# Nanobody contacts on bacterial ClpS

ClpS is a bacterial adapter protein that delivers substrates to the ATP-dependent Clp protease. The site considered here is mostly helical, with a patch of hydrophobic side chains bordered by charged and polar ones.

Target sequence: MSTEQPAVTVRPAVSFAVASDEELERPYRVIVQNDDVTPMDFVVIVLRVFFGLDLARAEQVMLTAHYEGRALVTVLPLQEAQERVYQAHHAAREAGYPLTFYLEPDEQ

Starting nanobody (VHH): EVQLVESGGGLVQPGRSLTLSCAASGFISSINLMGWYRQAPGKQRELVAAIMPGITIYADSVKGRFTISRDNAKNSIYLQMNSLRPEDTALYYCAAVSFRSVKWYWGQGTQVTVSS

A model of the two together, with the target as the first chain:
């Protein structure tokens, strides 16, 4: 898996104010990064609430991130992906955790 | 230590509306998020809607039809369900989540049945 600079924010790194309607509908991979601070059960809460994963899938993603350093959460249109990642980061920050998601175009 | 009591379920015809209510009591200062999940027979429990300060979340299947709201004074959340469809038939559970204790709390559920 080769990525040079996946977005590590809710918003694109590009300086443009607004992505086109066409780009906002394109599919993006939502990726969760492992960290050594965030409790595993909190990761599962975030995956279930903000990304709609059922329990079994959320645990699978959490374990993949833990053992492999990162995991694919889901694929969403860019606009929805940005919104969900923003919300997930907000919840993590409120709880005091550095949990991080980022987006990459889904080119498959 | 946190109790959730749902109400408002029932049998309704397609196209009609219902409002679900959930009151929280007990050690509620620890709760960061509340929401509604539903489970139809033979299906997995799925998120319907959730709310926390500044954020509301909806499943795609209910966007534009359902609205979640919160009354902080009553420690209650509500789900306004408009344009109900047979596929909305399920047992609806109130849920609350504490981020600090990493715990889920669940109500007993209230049945919503949408049928002719």
């Amino acid at each position: 898996m080769s990525t040079e600079q996946p977005a590590v924010t809710v918003r694109p790194a590009v300086s443009f104010a607004v992505a086109s309607d066409e780009e906002l509908e394109r599919p993006y991979r939502v990726i969760v990064q492992n960290d050594d601070v965030t409790p595993m059960d909190f990761v599962v809460i975030v995956l279930r609430v903000f990304f709609g994963l059922d329990l079994a899938r959320a645990e699978q993603v959490m374990l993949t991130a833990h053992y492999e350093g990162r995991a694919l959460v889901t694929v969403l249109p860019l606009q929805e992906a940005q919104e969900r990642v923003y919300q997930a980061h907000h919840a993590a920050r409120e709880a005091g955790y550095p949990l991080t998601f980022y987006l990459e175009p889904d080119e498959q | 230590e946190v109790q959730l009591v749902e109400s408002g379920g029932g049998l309704v015809q397609p196209g009609r509306s219902l409002t679900l209510s959930c009151a929280a009591s007990g050690f509620i200062s620890s709760i960061n998020l509340m929401g509604w999940y539903r489970q139809a027979p033979g299906k997995q429990r799925e998120l319907v809607a959730a709310i926390m300060p500044g954020i509301t979340i909806y499943a795609d299947s209910v966007k534009g039809r359902f609205t979640i709201s919160r009354d902080n004074a009553k420690n209650s959340i509500y789900l306004q369900m408009n344009s109900l469809r047979p596929e909305d038939t399920a047992l609806y559970y109130c849920a609350a989540v504490s981020f600090r204790s990493v715990k889920w709390y669940w109500g007993q559920g209230t049945q919503v049945t949408v049928s002719s």

All structures and effects described here are model-based predictions, and none has been tested by experiment. Residues are numbered sequentially along each chain, without an antibody numbering scheme. Each mutant is made from and compared with the parent, meaning the best design so far. ClpS residues are marked as the target's, and all others belong to the nanobody.

## CDR3 and CDR2 against the target helices

The CDR3 edit p.Phe99Met ranks far lower than the parent. Phe99 lies against target Phe42, Ile45, Ala91 and Ala95, whereas methionine keeps only Phe42 and Ile45. Ile57 picks up a contact with target Val49, but this does not make up the loss. The broad aromatic ring probably spans the space out to the target alanines better than a thin, flexible chain.

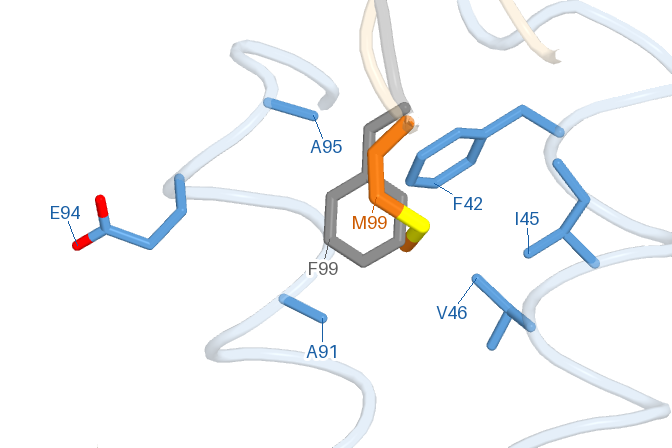
The p.Phe99Met edit, with the old side chain in gray, the new one in orange and target residues, including Phe42, Ile45, Ala91 and Ala95, in blue. Throughout, dashed lines are the polar contacts of just the one model drawn; a bond that most other predictions lack is treated as absent in the text.

In CDR2, p.Met52Val is predicted to impair binding. Met52 reaches target Phe50 and Ala91, while valine makes no lasting contact with ClpS. Both side chains are hydrophobic, so the likely problem is valine's shorter reach.

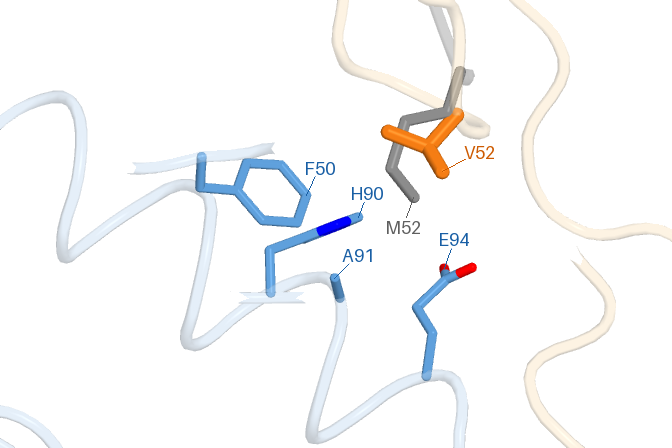
The p.Met52Val edit beside target Phe50, His90, Ala91 and Glu94.

Combining p.Ile57Asp in CDR2 with p.Val97Ile in CDR3 is expected to hurt badly. Position 57 trades packing against target Phe50 for a salt bridge to target Arg84, and position 97 stays on target Ile45. Elsewhere, Leu33 loses target Val49 and framework Gln44 loses target Asp54. The salt bridge apparently cannot pay for the lost packing, although this mutant does not separate the two edits.

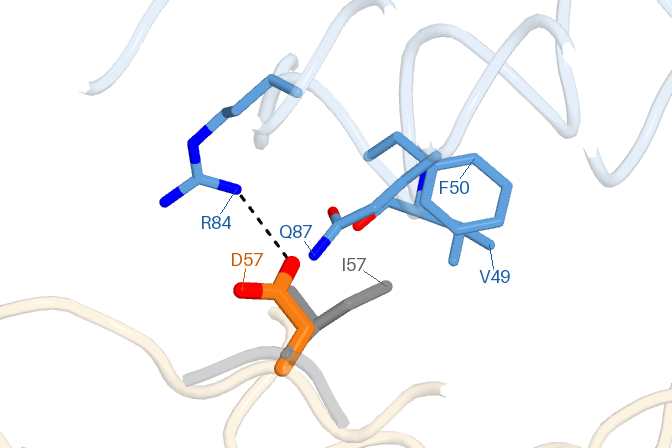
The p.Ile57Asp edit with target Val49, Phe50, Arg84 and Gln87.

The single edit p.Val97Thr ranks lower. Valine rests against target Ile45, which threonine only grazes. The two have similar shapes, but threonine carries a hydroxyl in place of a methyl group, and this probably suits the hydrocarbon neighbor less well.

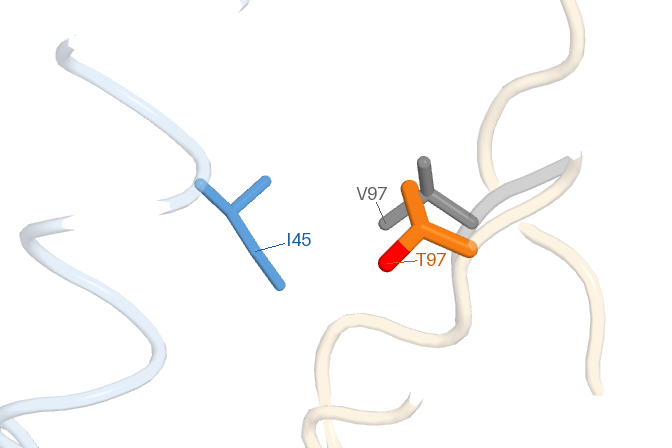
The p.Val97Thr edit next to target Ile45.

Back in CDR2, p.Met52His is predicted to be strongly deleterious. Histidine forms a hydrogen bond to target Glu94 but gives up methionine's contacts with target Phe50 and Ala91. A hydrogen bond at a protein surface competes with water, so it may be worth much less than the nonpolar packing it replaces.

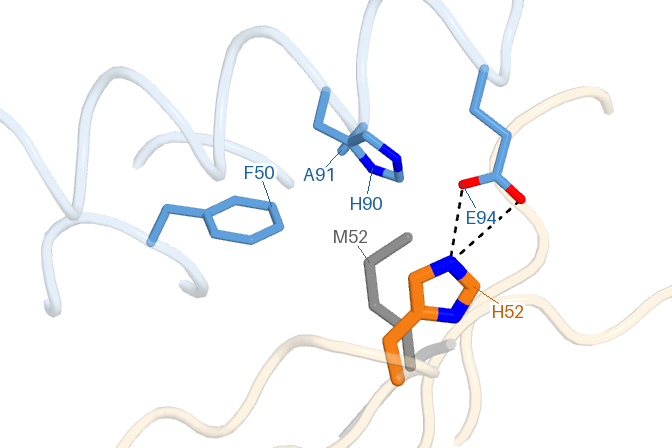
The p.Met52His edit among target Phe50, His90, Ala91 and Glu94.

## The surface around target Ile45, Arg48 and Val49

A mutant carrying p.Leu33Trp in CDR1 and p.Trp104Asp in CDR3 ranks far lower. In the parent, Leu33 touches target Val49, and Trp104 covers target Ile45, Arg48 and Val49. The mutant cannot be placed reliably on ClpS, so its contacts are unknown. Added bulk at 33, the exchange of a large ring for a small acid at 104, or both could be responsible.

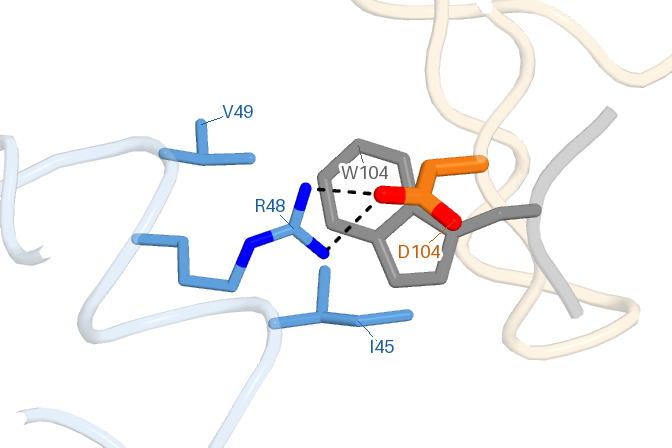
The p.Trp104Asp edit with target Ile45, Arg48 and Val49.

On its own, p.Trp104Arg is predicted to impair binding severely. Again no dependable arrangement of the complex emerges, this time with only Trp104 replaced. Its indole can cover both the aliphatic target residues and the hydrocarbon stem of target Arg48. Arginine probably fails to reproduce that surface, and it would also bring two positive charges together.

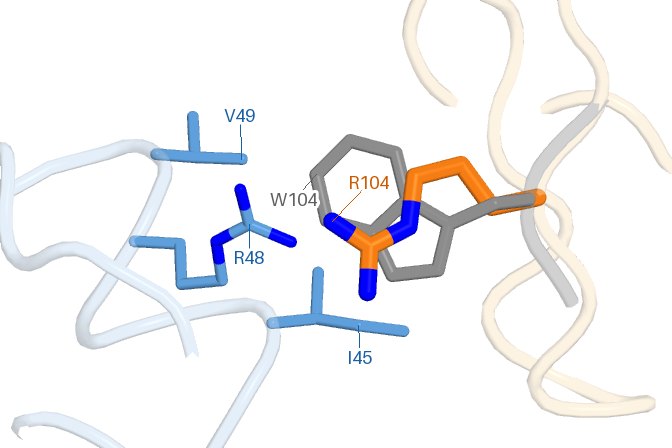
The p.Trp104Arg edit with target Ile45, Arg48 and Val49.

## CDR2 between target Phe50 and His90

The edit p.Ile57Phe is expected to hurt. Isoleucine contacts target Phe50, and phenylalanine extends this to target Val49. Met52 also gains target Glu94, and the Pro53 backbone forms a hydrogen bond to target His90. However, Leu33 comes off target Val49 and Phe99 comes off target Ile45. The larger ring may shift the whole nanobody, so that local gains accompany a poorer overall fit.

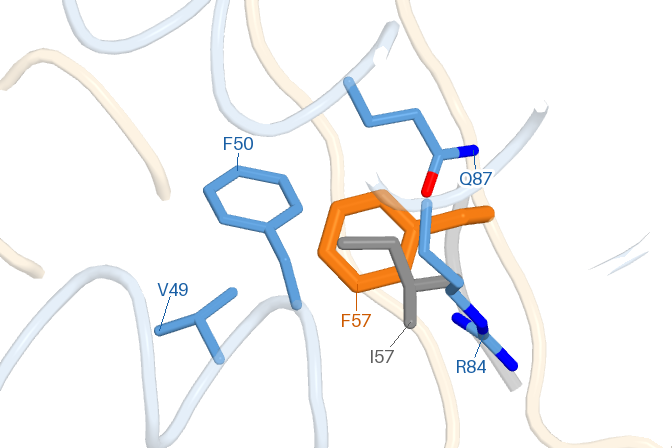
The p.Ile57Phe edit near target Val49, Phe50, Arg84 and Gln87.

With p.Pro53Leu, the design ranks lower. Proline and leucine each just brush target His90, so the contacts do not explain the result. Proline restricts the backbone and may help hold CDR2 in shape.

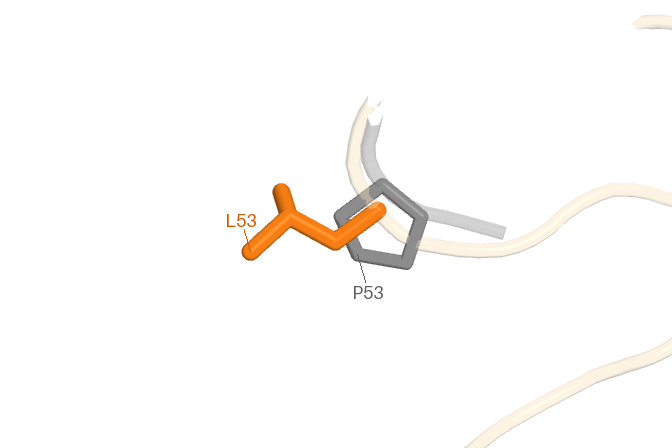
The p.Pro53Leu edit, with no target residue near enough to be drawn.

Together, p.Ile57Tyr and p.Tyr58Thr are predicted to be highly deleterious. The parent has Ile57 against target Phe50 and Tyr58 in marginal contact with target Arg84, but the mutant has no reliably modelled position on the target. A poor fit for a ring at 57 would agree with the phenylalanine mutant, though the edit at 58 may also contribute.

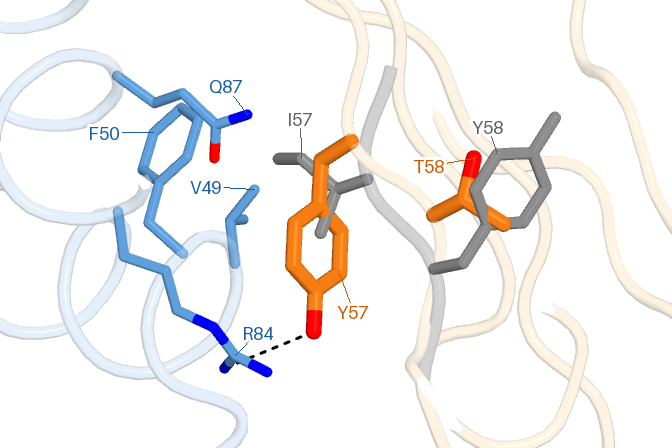
The p.Ile57Tyr and p.Tyr58Thr edits with target Val49, Phe50, Arg84 and Gln87.

The pair p.Met52Tyr and p.Ile55His ranks lower than the parent. Tyr52 lies against target His90, leaving the target Phe50 and Ala91 contacts that methionine makes. Position 55 moves from target Gln87 and His90 to target Tyr86 and Gln87. Losing target Phe50 is a plausible cost, as with the earlier edits at 52, but neither edit is tested alone.

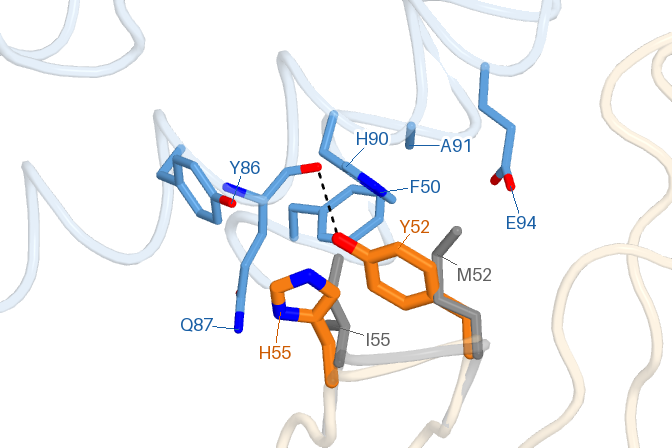
The p.Met52Tyr and p.Ile55His edits with target Phe50, Tyr86, Gln87, His90 and Ala91.

## The hydrophobic patch and its borders

The combination of p.Leu33Ile in CDR1 and p.Val97Ile in CDR3 is predicted to improve binding. Ile33 keeps leucine's contact with target Val49 and adds target Phe50. Ile97 stays against target Ile45 with one more carbon than valine, while Phe99 loses its contact with that residue. These modest changes in shape probably fit the patch more closely while keeping it nonpolar, though the credit cannot be divided between them. The presence of Ile97 here also suggests that Asp57 is the main liability in the earlier pairing. Both edits are carried forward in the new parent.

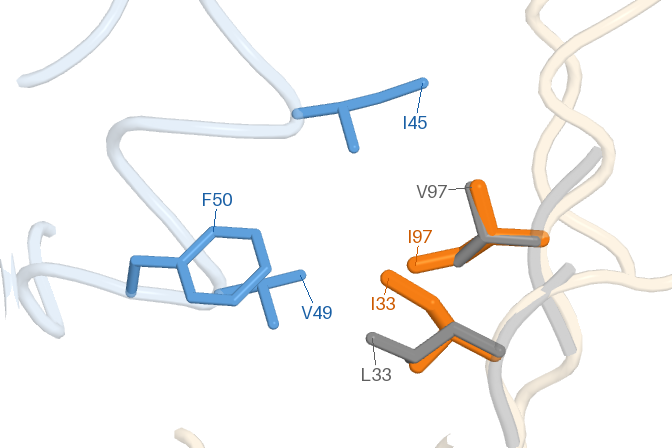
The p.Leu33Ile and p.Val97Ile edits with target Ile45, Val49 and Phe50.

In CDR2, p.Tyr58Leu is predicted to be about neutral. Tyrosine only skims target Arg84, and leucine has no consistent contact with the target. There appears to be little interaction to lose here, and the parent keeps Tyr58.

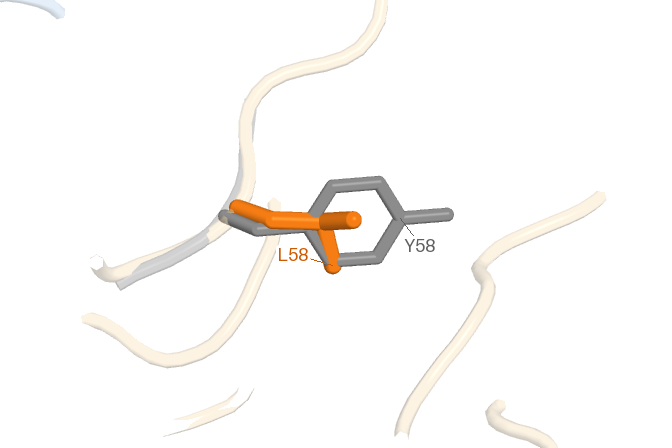
The p.Tyr58Leu edit, with no target residue within drawing range.

The CDR3 edit p.Val102Ile is expected to help. In the parent, valine sits against target Asp41 and Phe42. Isoleucine retains both and also reaches target Pro39 in the adjoining loop. The extra carbon seems to extend the packing without disturbing it, and the edit becomes part of the parent.

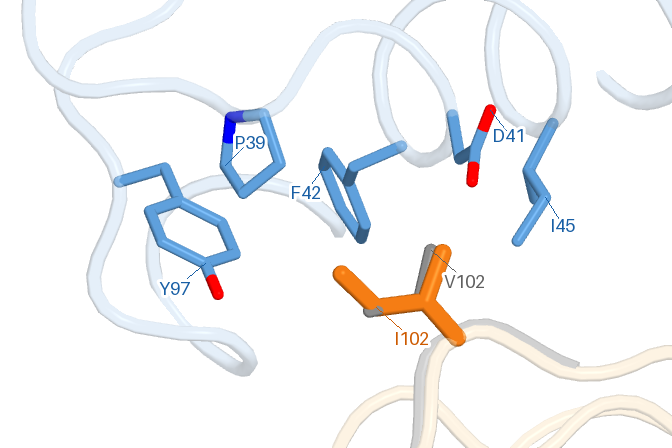
The p.Val102Ile edit with target Pro39, Asp41, Phe42, Ile45 and Tyr97.

## CDR2 and CDR3 at target Phe50 and Phe42

Made on this updated parent, p.Met52Val ranks far lower. Here methionine and valine both contact target Phe50, so a lost partner does not account for the drop. Valine ranks below methionine in both backgrounds, which suggests that a short, branched side chain fills this space poorly even when it touches the target.

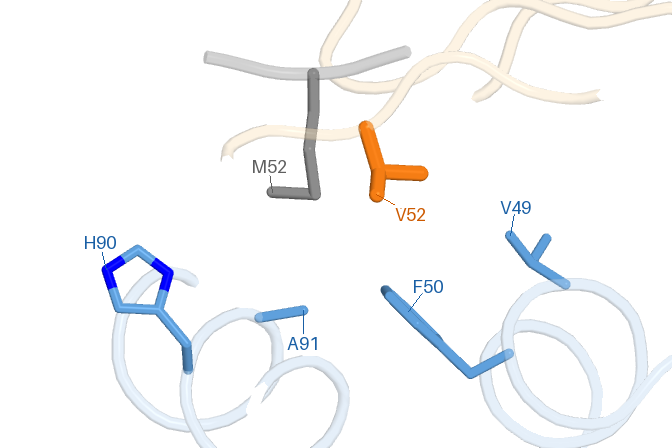
The p.Met52Val edit with target Val49, Phe50, His90 and Ala91.

Introducing both p.Ile57Trp and p.Phe99Trp is predicted to impair binding greatly. In the parent, Ile57 meets target Val49 and Phe50, while Phe99 fits against target Phe42, Ala91 and Ala95. The mutant yields no trustworthy complex to inspect. Either indole may be too large for its space, and their effects cannot be told apart.

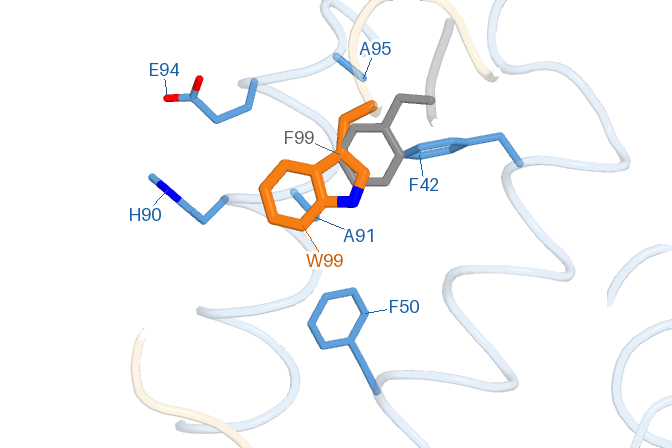
The p.Phe99Trp edit among target Phe42, Phe50, His90, Ala91, Glu94 and Ala95.

The CDR3 edit p.Phe99Asp is expected to hurt a great deal. It removes the ring that contacts target Phe42, Ala91 and Ala95, and the nanobody's placement becomes uncertain. Burying a carboxylate on this nonpolar surface, near target Glu94, would probably be costly.

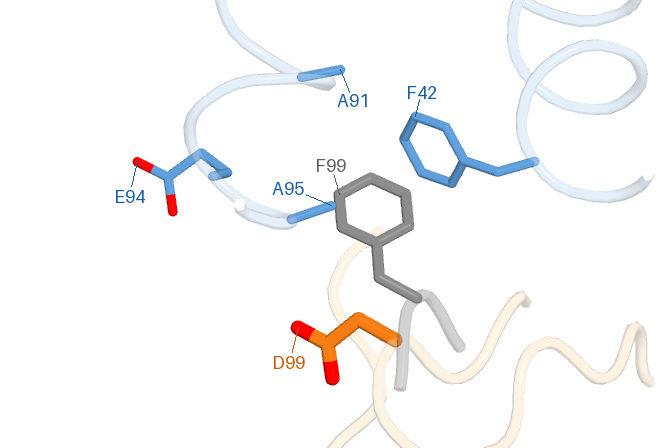
The p.Phe99Asp mutant laid onto the parent's pose, with target Phe42, Ala91, Glu94 and Ala95.

## The interface as a whole

The best design carries p.Leu33Ile, p.Val97Ile and p.Val102Ile. It ranks far higher than the starting nanobody, and its interface is predicted with confidence.

Final sequence: EVQLVESGGGLVQPGRSLTLSCAASGFISSINIMGWYRQAPGKQRELVAAIMPGITIYADSVKGRFTISRDNAKNSIYLQMNSLRPEDTALYYCAAISFRSIKWYWGQGTQVTVSS

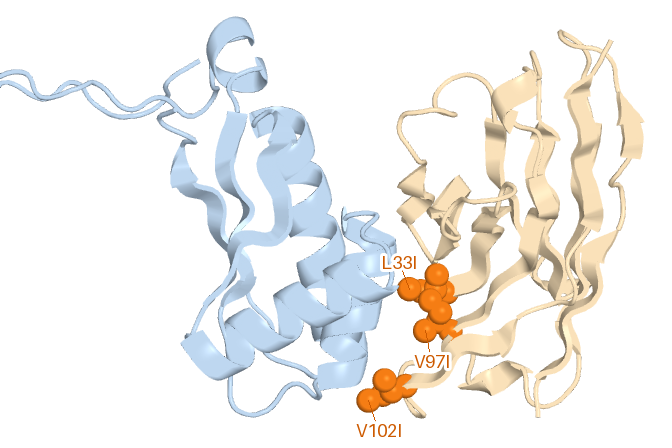
The final complex, with ClpS in pale blue, the nanobody in pale orange and the side chains that differ from the start as orange spheres.

The predictions favor close hydrophobic packing over target Phe42, Ile45, Val49 and Phe50. In CDR3, this means phenylalanine at 99 against target Phe42, Ala91 and Ala95, and tryptophan at 104 over target Ile45 and Arg48. Isoleucine is favored at 102, where it reaches target Pro39, and jointly at 33 and 97, where the pair covers target Ile45, Val49 and Phe50. Framework Leu47 adds to the packing on target Val49.

In CDR2, the preferred side chains are a long, flexible methionine at 52, proline at 53 and a medium-sized aliphatic isoleucine at 57. Ile55 lies against target Gln87 and His90, although its own contribution is not isolated, and position 58 accepts either tyrosine or leucine.

The predictions disfavor charged or polar replacements on the hydrophobic patch, even those that gain a salt bridge or hydrogen bond. They also disfavor shortening residue 52, placing aromatic rings at 57 and removing the rings at 99 or 104. What they reward is small changes in aliphatic size and branching around those two aromatic side chains.